Designing a minibinder for the glucose-specific EIIA component

A histidine sits on a strand of the PTS system glucose-specific EIIA component, a bacterial sugar-transport protein, with methionines and leucines nearby. Our 83-residue minibinder approaches this patch mainly through its first and fifth helices.

Target: MFAIFKSKKHSFNATQNGRLLRMEDVPDDMFSEKMLGDGFAILPSDENVYAPIAGEVTSIYEGSNHCYGICSQDGLEILIHIGIDTVNLKNNAILPKVSLGQKIKENQLIAQVDIEKVRAEQLKLHTMTIITNMEKIKSFHIIEKDQISHGEKVLSYELA

Starting binder: SNPKKKVLEILGGKTKEELKEMIRKKLKEEPEKYFYAEDGSEILFDDLFGENITDETLPEDEMFARIYFRNLYEEVKKEIENE

A model of the two together, with the target as the first chain:
């Protein structure tokens, strides 16, 4: 009975300072149609990208460094995709601050984005945090707030 | 240039409902070994269930196609379980 009062927090924090968006409002139809899963996005106001949840880094996309796989303690598979069409970056605009296989804590710095280098390629800066295995989620809620600071709780969930 | 179009092309140019029907056949009857992409190349049905979905050595659109197909697979599996 009292175990319910000590329940583990089931939440994601904002990855960046900026504007919080729902996935359906991302200006790319693959993301907005939730083909990869559901979550949230941030249009960032500065260069820093922070871990939204504790876990292990399972992938970093080689070359562009724009996409990070994370596996949480709950077994959620998470993709953090920095920008839109940023797979095409060749100019070192995105610098990882973590390594493949690293255990990370929530709010840990994971990448830095040279915003002007991304804009020079005429690419959008929206950063998507995607739960790719939504079958593990019974329900979730995203806060109703437009401007967000990194580390603020933005998504709460219940496991299936 | 159009990630959605590329993802669907990798999956044989099939609609969501066509893909779900192929998955349903695998789970209930006789699994199909292949289906064909729009360019005529063979796609092995079982290759889409690879364990390393986020393999950073794959082209991004192939990684996305595998994630999408796995999500459809889980959706159909749940639908069958609730029948």
């Amino acid at each position: 009975m009292f175990a319910i009062f000590k329940s583990k927090k089931h939440s994601f924090n904002a990855t960046q300072n900026g504007r919080l968006l729902r996935m359906e409002d991302v200006p790319d139809d693959m993301f907005s149609e939730k083909m990869l899963g559901d979550g949230f996005a941030i249009l960032p106001s500065d260069e820093n990208v922070y871990a939204p949840i504790a876990g292990e880094v399972t992938s970093i996309y080689e070359g562009s460094n724009h996409c990070y796989g994370i596996c949480s303690q709950d077994g959620l598979e998470i993709l953090i995709h920095i920008g839109i069409d940023t797979v095409n970056l060749k100019n070192n605009a995105i610098l990882p601050k973590v390594s493949l296989g690293q255990k990370i804590k929530e709010n840990q710095l994971i990448a830095q984005v040279d915003i002007e280098k991304v804009r020079a390629e005429q690419l959008k800066l929206h950063t998507m945090t995607i739960i790719t295995n939504m079958e593990k989620i019974k329900s979730f809620h995203i806060i109703e707030k437009d401007q967000i600071s990194h580390g603020e709780k933005v998504l709460s969930y219940e496991l299936a | 240039s159009n990630p959605k179009k590329k993802v669907l092309e990798i999956l044989g140019g099939k609609t969501k409902e066509e893909l779900k029907e192929m998955i349903r056949k695998k789970l209930k009857e006789e699994p199909e070994k292949y289906f064909y992409a729009e360019d005529g190349s063979e796609i092995l049905f079982d290759d889409l269930f690879g364990e390393n979905i986020t393999d950073e050595t794959l082209p991004e659109d192939e990684m996305f196609a595998r994630i999408y197909f796995r999500n459809l697979y889980e959706e159909v599996k749940k639908e069958i379980e609730n029948e």

Every structure here, like every rise, fall or tie in binding, is computed rather than measured. Each candidate is built from the best design so far, the incumbent, and compared with it.

1. The binder's Tyr68, on helix 5, rests against the target's Met35. If Tyr68Glu were the only difference, would predicted binding stay the same? No, it would fall. Glutamate still reaches Met35, but the binder's Lys4 stops packing against target residues Asp29, Met30 and Glu33. A charged group is probably a poorer neighbour for methionine than an aromatic ring.

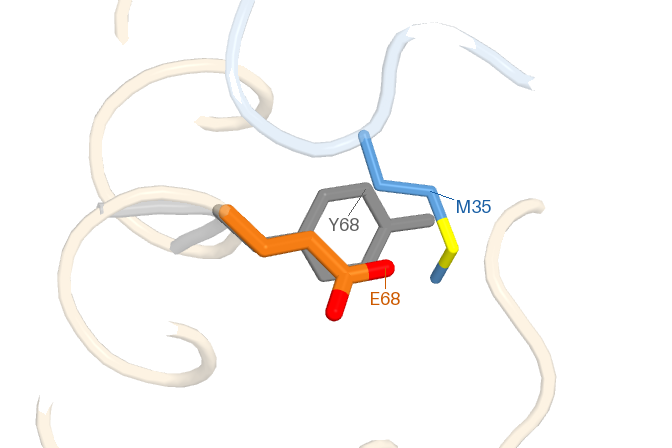
Tyr68Glu beside Met35, with the old side chain gray, the new one orange and the target blue. Each close-up shows one of several predicted models, with close polar atoms joined by dashes; the discussion ignores those that don't recur across predictions.

2. The binder's Pro3, on helix 1, touches the target's Met30, while Glu9 and Ile43 have no lasting target contact. Should Pro3Val, Glu9Gln and Ile43Leu go forward? Yes, they improve predicted binding and give us a new incumbent. Val3 keeps hold of Met30, the binder's Val7 switches from Met35 to Met30, and its Phe64 picks up the target's Phe31. Better hydrophobic packing may explain the gain, though no single change can be credited.

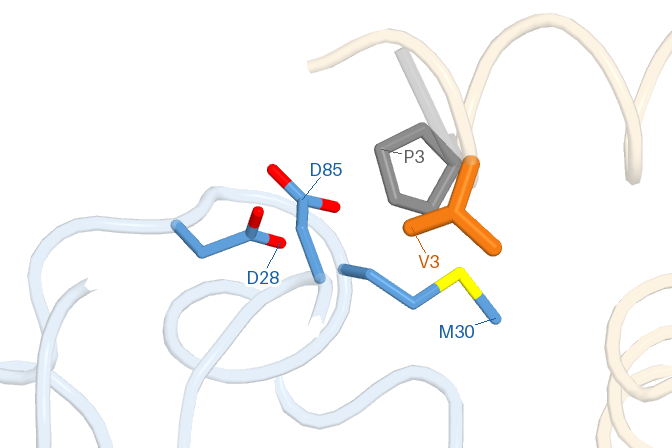
Pro3Val with target residues Asp28, Met30 and Asp85.

3. In a binder loop, Glu56 lies against the target's similarly charged Glu62. Does Glu56Gly help, hurt or do neither? It is predicted to be neutral, so the incumbent stays. Glycine removes the charge pairing and forms a backbone-to-backbone hydrogen bond with Glu62. Lost packing and added flexibility may offset those benefits.

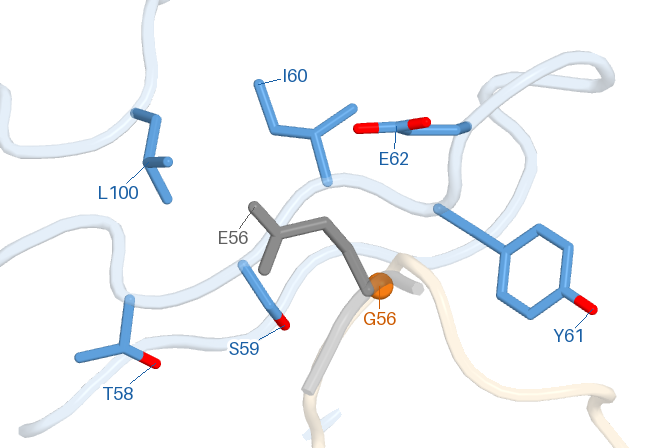
Glu56Gly near the target's Thr58 to Glu62 stretch and Leu100.

4. The binder's Glu60, on helix 5, hydrogen-bonds to the target's His66 and His81, packs against Tyr61, His66 and Val87, and bonds to Tyr61 through its backbone. Would Glu60Val alone leave modelled binding unchanged? No, it would weaken it. Valine still touches Tyr61 and Val87, but the hydrogen bonds vanish. The histidines seem to need a polar partner, and new contacts elsewhere do not compensate.

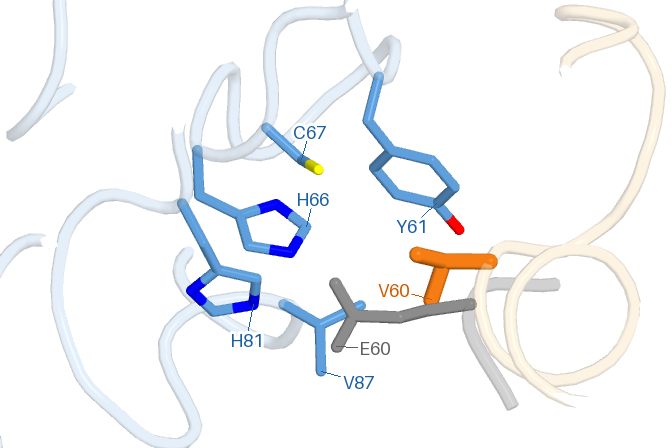
Glu60Val among target residues Tyr61, His66, His81 and Val87.

5. The binder's Phe64 nestles among the target's Met30, Phe31, Leu36 and His81. Ile67, also on helix 5, meets Leu36 and Thr132, while loop residue Thr54 grazes Thr58, Ser59 and Leu79. Are Thr54Val, Phe64Val and Ile67Met worth keeping? No, predicted binding drops sharply. Val54 and Met67 both settle against Leu79, but Val64 reaches neither Phe31 nor His81, and helix 1 loses some grip on Met30. The missing ring is a likely cause, though it is not tested alone.

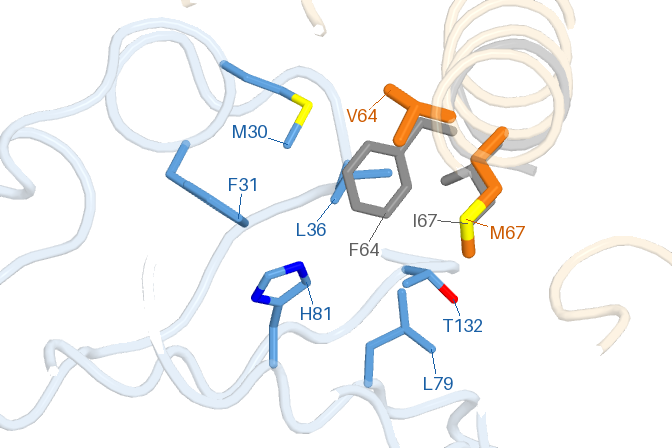
Phe64Val and Ile67Met with target residues Met30, Phe31, Leu36, Leu79, His81 and Thr132.

6. The binder's Lys28, on helix 2, makes no stable contact with the target. Is Lys28Tyr helpful, harmful or neutral? It helps in the model, and this candidate becomes the incumbent. Tyrosine makes no stable contact either, but the binder's Pro59 and Met63 now lean on the target's Tyr61 and Leu79, respectively. The effect is presumably indirect, perhaps through how helix 5 is seated.

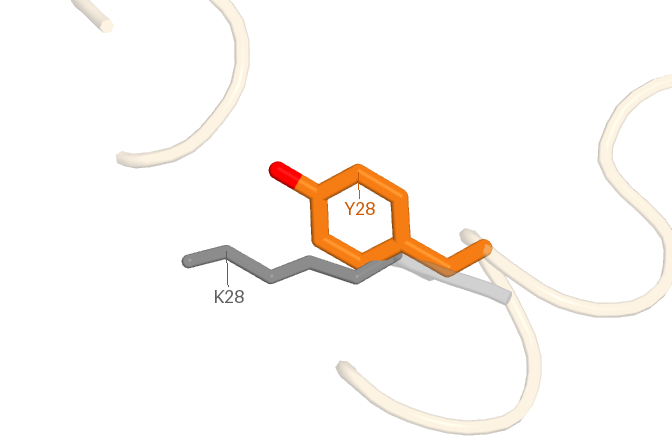
Lys28Tyr, with no target residue close enough to draw.

7. The binder's Lys26, Lys33 and Leu43, on helices 2, 3 and 4, lack steady target contacts. With Lys26Glu, Lys33Glu and Leu43Ala, would predicted binding hold level? Yes, and the incumbent remains. The replacements also stay off the interface, which probably explains why two charge reversals pass unnoticed.

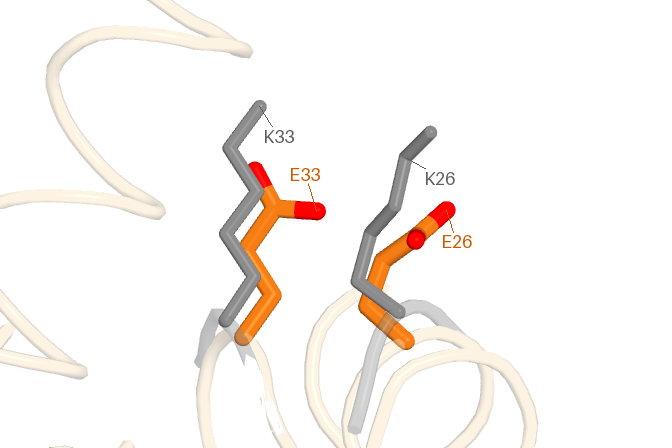
Lys26Glu and Lys33Glu, with no target residue within drawing range.

8. The binder's Val7 touches the target's Met30, Leu8 brushes Met35, and Glu60 bonds to both histidines. Should we adopt Val7Ala, Leu8Arg and Glu60Gln? No, they appear to undermine binding in the model. Ala7 hardly reaches Met30, Arg8 finds no steady partner, and Phe64 loses Phe31. Gln60 keeps both histidine hydrogen bonds, but gives up packing on His66 and the backbone bond to Tyr61. Thinner packing, the lost negative charge or both could be responsible.

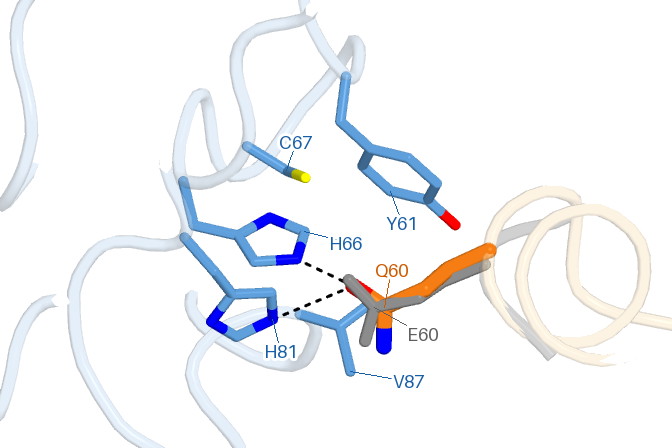
Glu60Gln with target residues Tyr61, His66, His81 and Val87.

9. Binder loop residue Leu58 rests on the target's Val87. How does Leu58Thr rate: helpful, harmful or neutral? The prediction is neutral, and leucine stays. Threonine leaves Val87 and only skims Tyr61, while Glu60 loses its backbone bond to Tyr61. Neither lost contact seems essential.

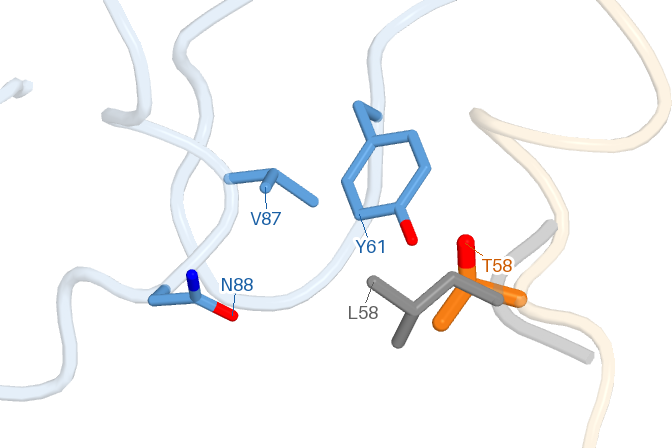
Leu58Thr near target residues Tyr61, Val87 and Asn88.

10. The binder's Lys4 lies along the target's Asp29, Met30 and Met35 and forms a salt bridge with Glu33. Phe64 sits in its hydrophobic cluster, and Tyr68 covers Met35. Would Lys4Pro, Phe64Leu and Tyr68Met leave predicted binding where it is? No, it would fall a long way. Pro4 has no steady contact, Leu64 misses Phe31 and His81, and the binder shifts, its Ser1 losing hydrogen bonds to Asp28 and Asp29. Met68 spreads over Met30, Met35 and Leu36, but apparently cannot make up for these losses.

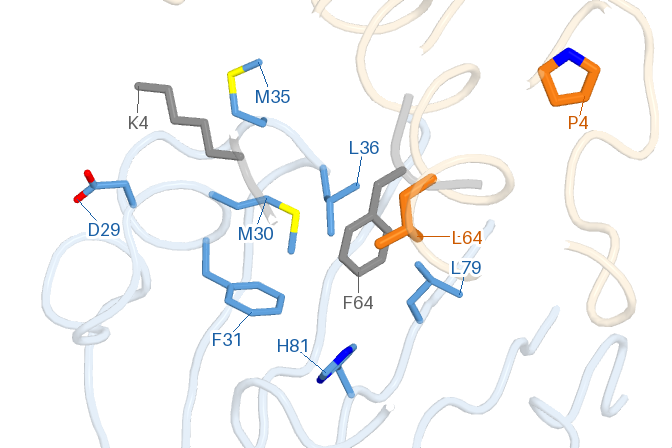
Phe64Leu and Lys4Pro with target residues Asp29, Met30, Phe31, Met35, Leu36 and His81.

11. On helix 5, the incumbent's Asn71 only grazes the target's Met35, Leu36, Gly37, Thr132 and Glu135. Does Asn71Met belong in the next round? It is optional, as predicted binding is about the same, and we keep asparagine. Methionine packs against Met35, but the binder's Met63 lets go of Leu79, perhaps an even trade.

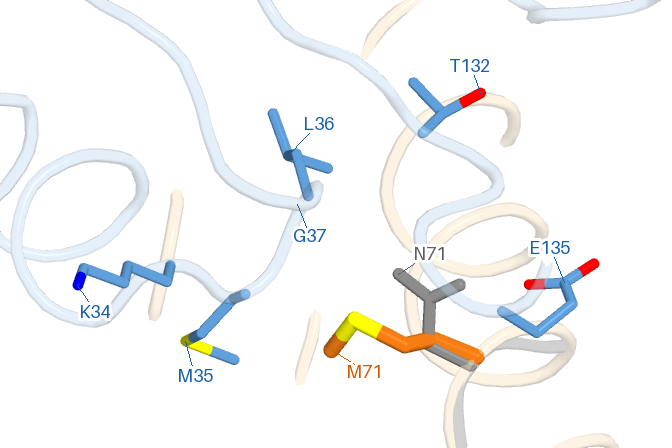
Asn71Met near target residues Met35, Leu36, Gly37, Thr132 and Glu135.

12. Starting from the same lightly engaged Asn71, does Asn71Gln help, hurt or make no difference? It comes out neutral in the model and is not carried forward. The longer amide hydrogen-bonds to the target's backbone at Leu36 and Thr132 and packs against Leu36, while the binder's Lys4 slips off Met30. Such bonds may do little more than replace those made with water.

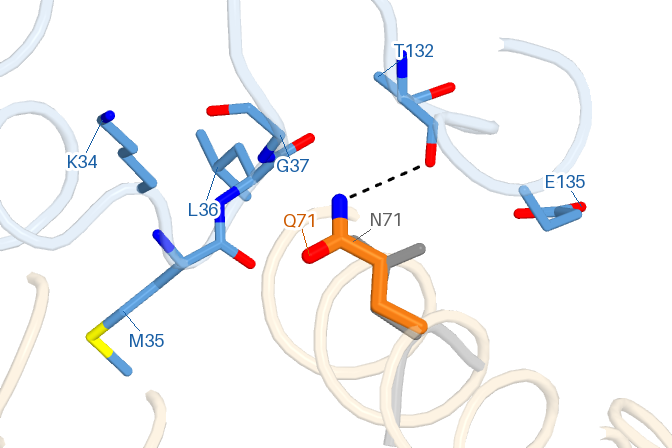
Asn71Gln near target residues Met35, Leu36, Gly37, Thr132 and Glu135.

13. The binder's Val3, Leu58 and Pro59 touch the target's Met30, Val87 and Tyr61, respectively. With Val3Lys, Leu58Trp and Pro59Phe, would modelled binding stay put? Yes, and so does the incumbent. Each replacement keeps its predecessor's partner, while a few contacts fade elsewhere, including Glu60's packing on His66. These positions seem to accept bulk without profiting from it.

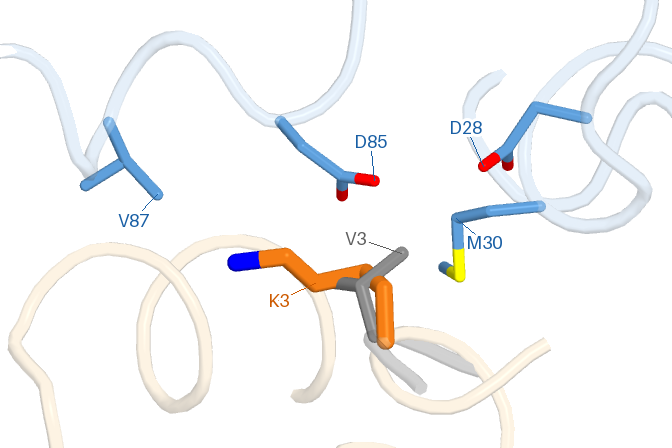
Val3Lys with target residues Asp28, Met30, Asp85 and Val87.

14. The binder's Val7 meets the target's Met30, Pro59 meets Tyr61, and Met63 meets Leu79. Should Val7Glu, Pro59Ile and Met63Gln advance? No, they lower predicted binding. Glu7 and Ile59 keep their partners, but Gln63 scarcely reaches Leu79. The binder's Ser1 loses its hydrogen bonds, although Lys5 gains a salt bridge with the target's Asp28. Placing polar groups against hydrophobic surface is a plausible cause.

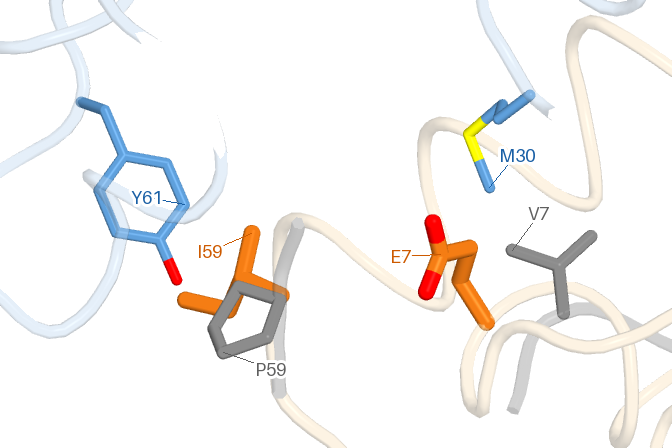
Val7Glu and Pro59Ile with target residues Met30 and Tyr61.

15. The binder's Lys4 pairs with the target's Glu33, Glu60 holds the histidines, and Tyr68 lies on Met35. Are Lys4Tyr, Glu60Thr and Tyr68Val a help, a hindrance or neither? They hurt predicted binding badly. Tyr4 keeps the packing but trades the salt bridge for a hydrogen bond, and Val68 still touches Met35. Thr60 retains only packing on Tyr61. Losing the histidine bonds probably contributes, as it seemed to with valine, but the other changes may share the blame.

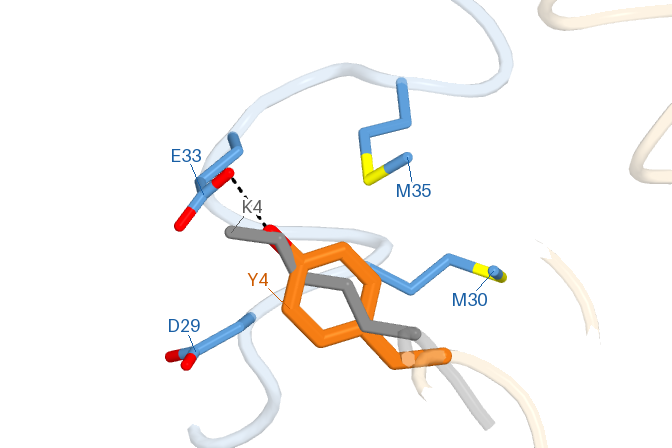
Lys4Tyr with target residues Asp29, Met30, Glu33 and Met35.

The best design overall is candidate 6, carrying Pro3Val, Glu9Gln, Lys28Tyr and Ile43Leu. It is predicted to bind far better than the start, with a confidently modelled interface.

Final binder: SNVKKKVLQILGGKTKEELKEMIRKKLYEEPEKYFYAEDGSELLFDDLFGENITDETLPEDEMFARIYFRNLYEEVKKEIENE

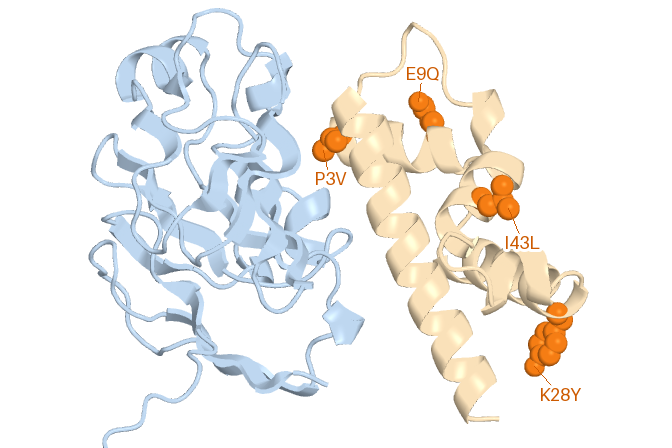
The final complex, with the target pale blue, the binder pale orange and the side chains that differ from the start as orange spheres.

So what does this target want? The predictions favor a glutamate at binder position 60, facing His66 and His81, and a phenylalanine at 64, reaching Met30, Phe31, Leu36 and His81. They also favor tyrosine at 68 over Met35, lysine at 4 beside Glu33 and a hydrophobic residue at 7 against Met30. The evidence for 4, 7 and 64 comes only from combined changes. Tyrosine at 28 helps from outside the interface.

Around this core, the final model has the binder's Ser1 bonding to Asp28 and Asp29, Met63 against Leu79, Ile67 against Leu36, and Arg70 in a salt bridge with Glu77, though none is changed on its own. Positions 56, 58 and 71 look tolerant, as probably do 3 and 59. The predictions argue against short side chains at 60, smaller aliphatic ones at 64, and acidic ones against the target's methionines.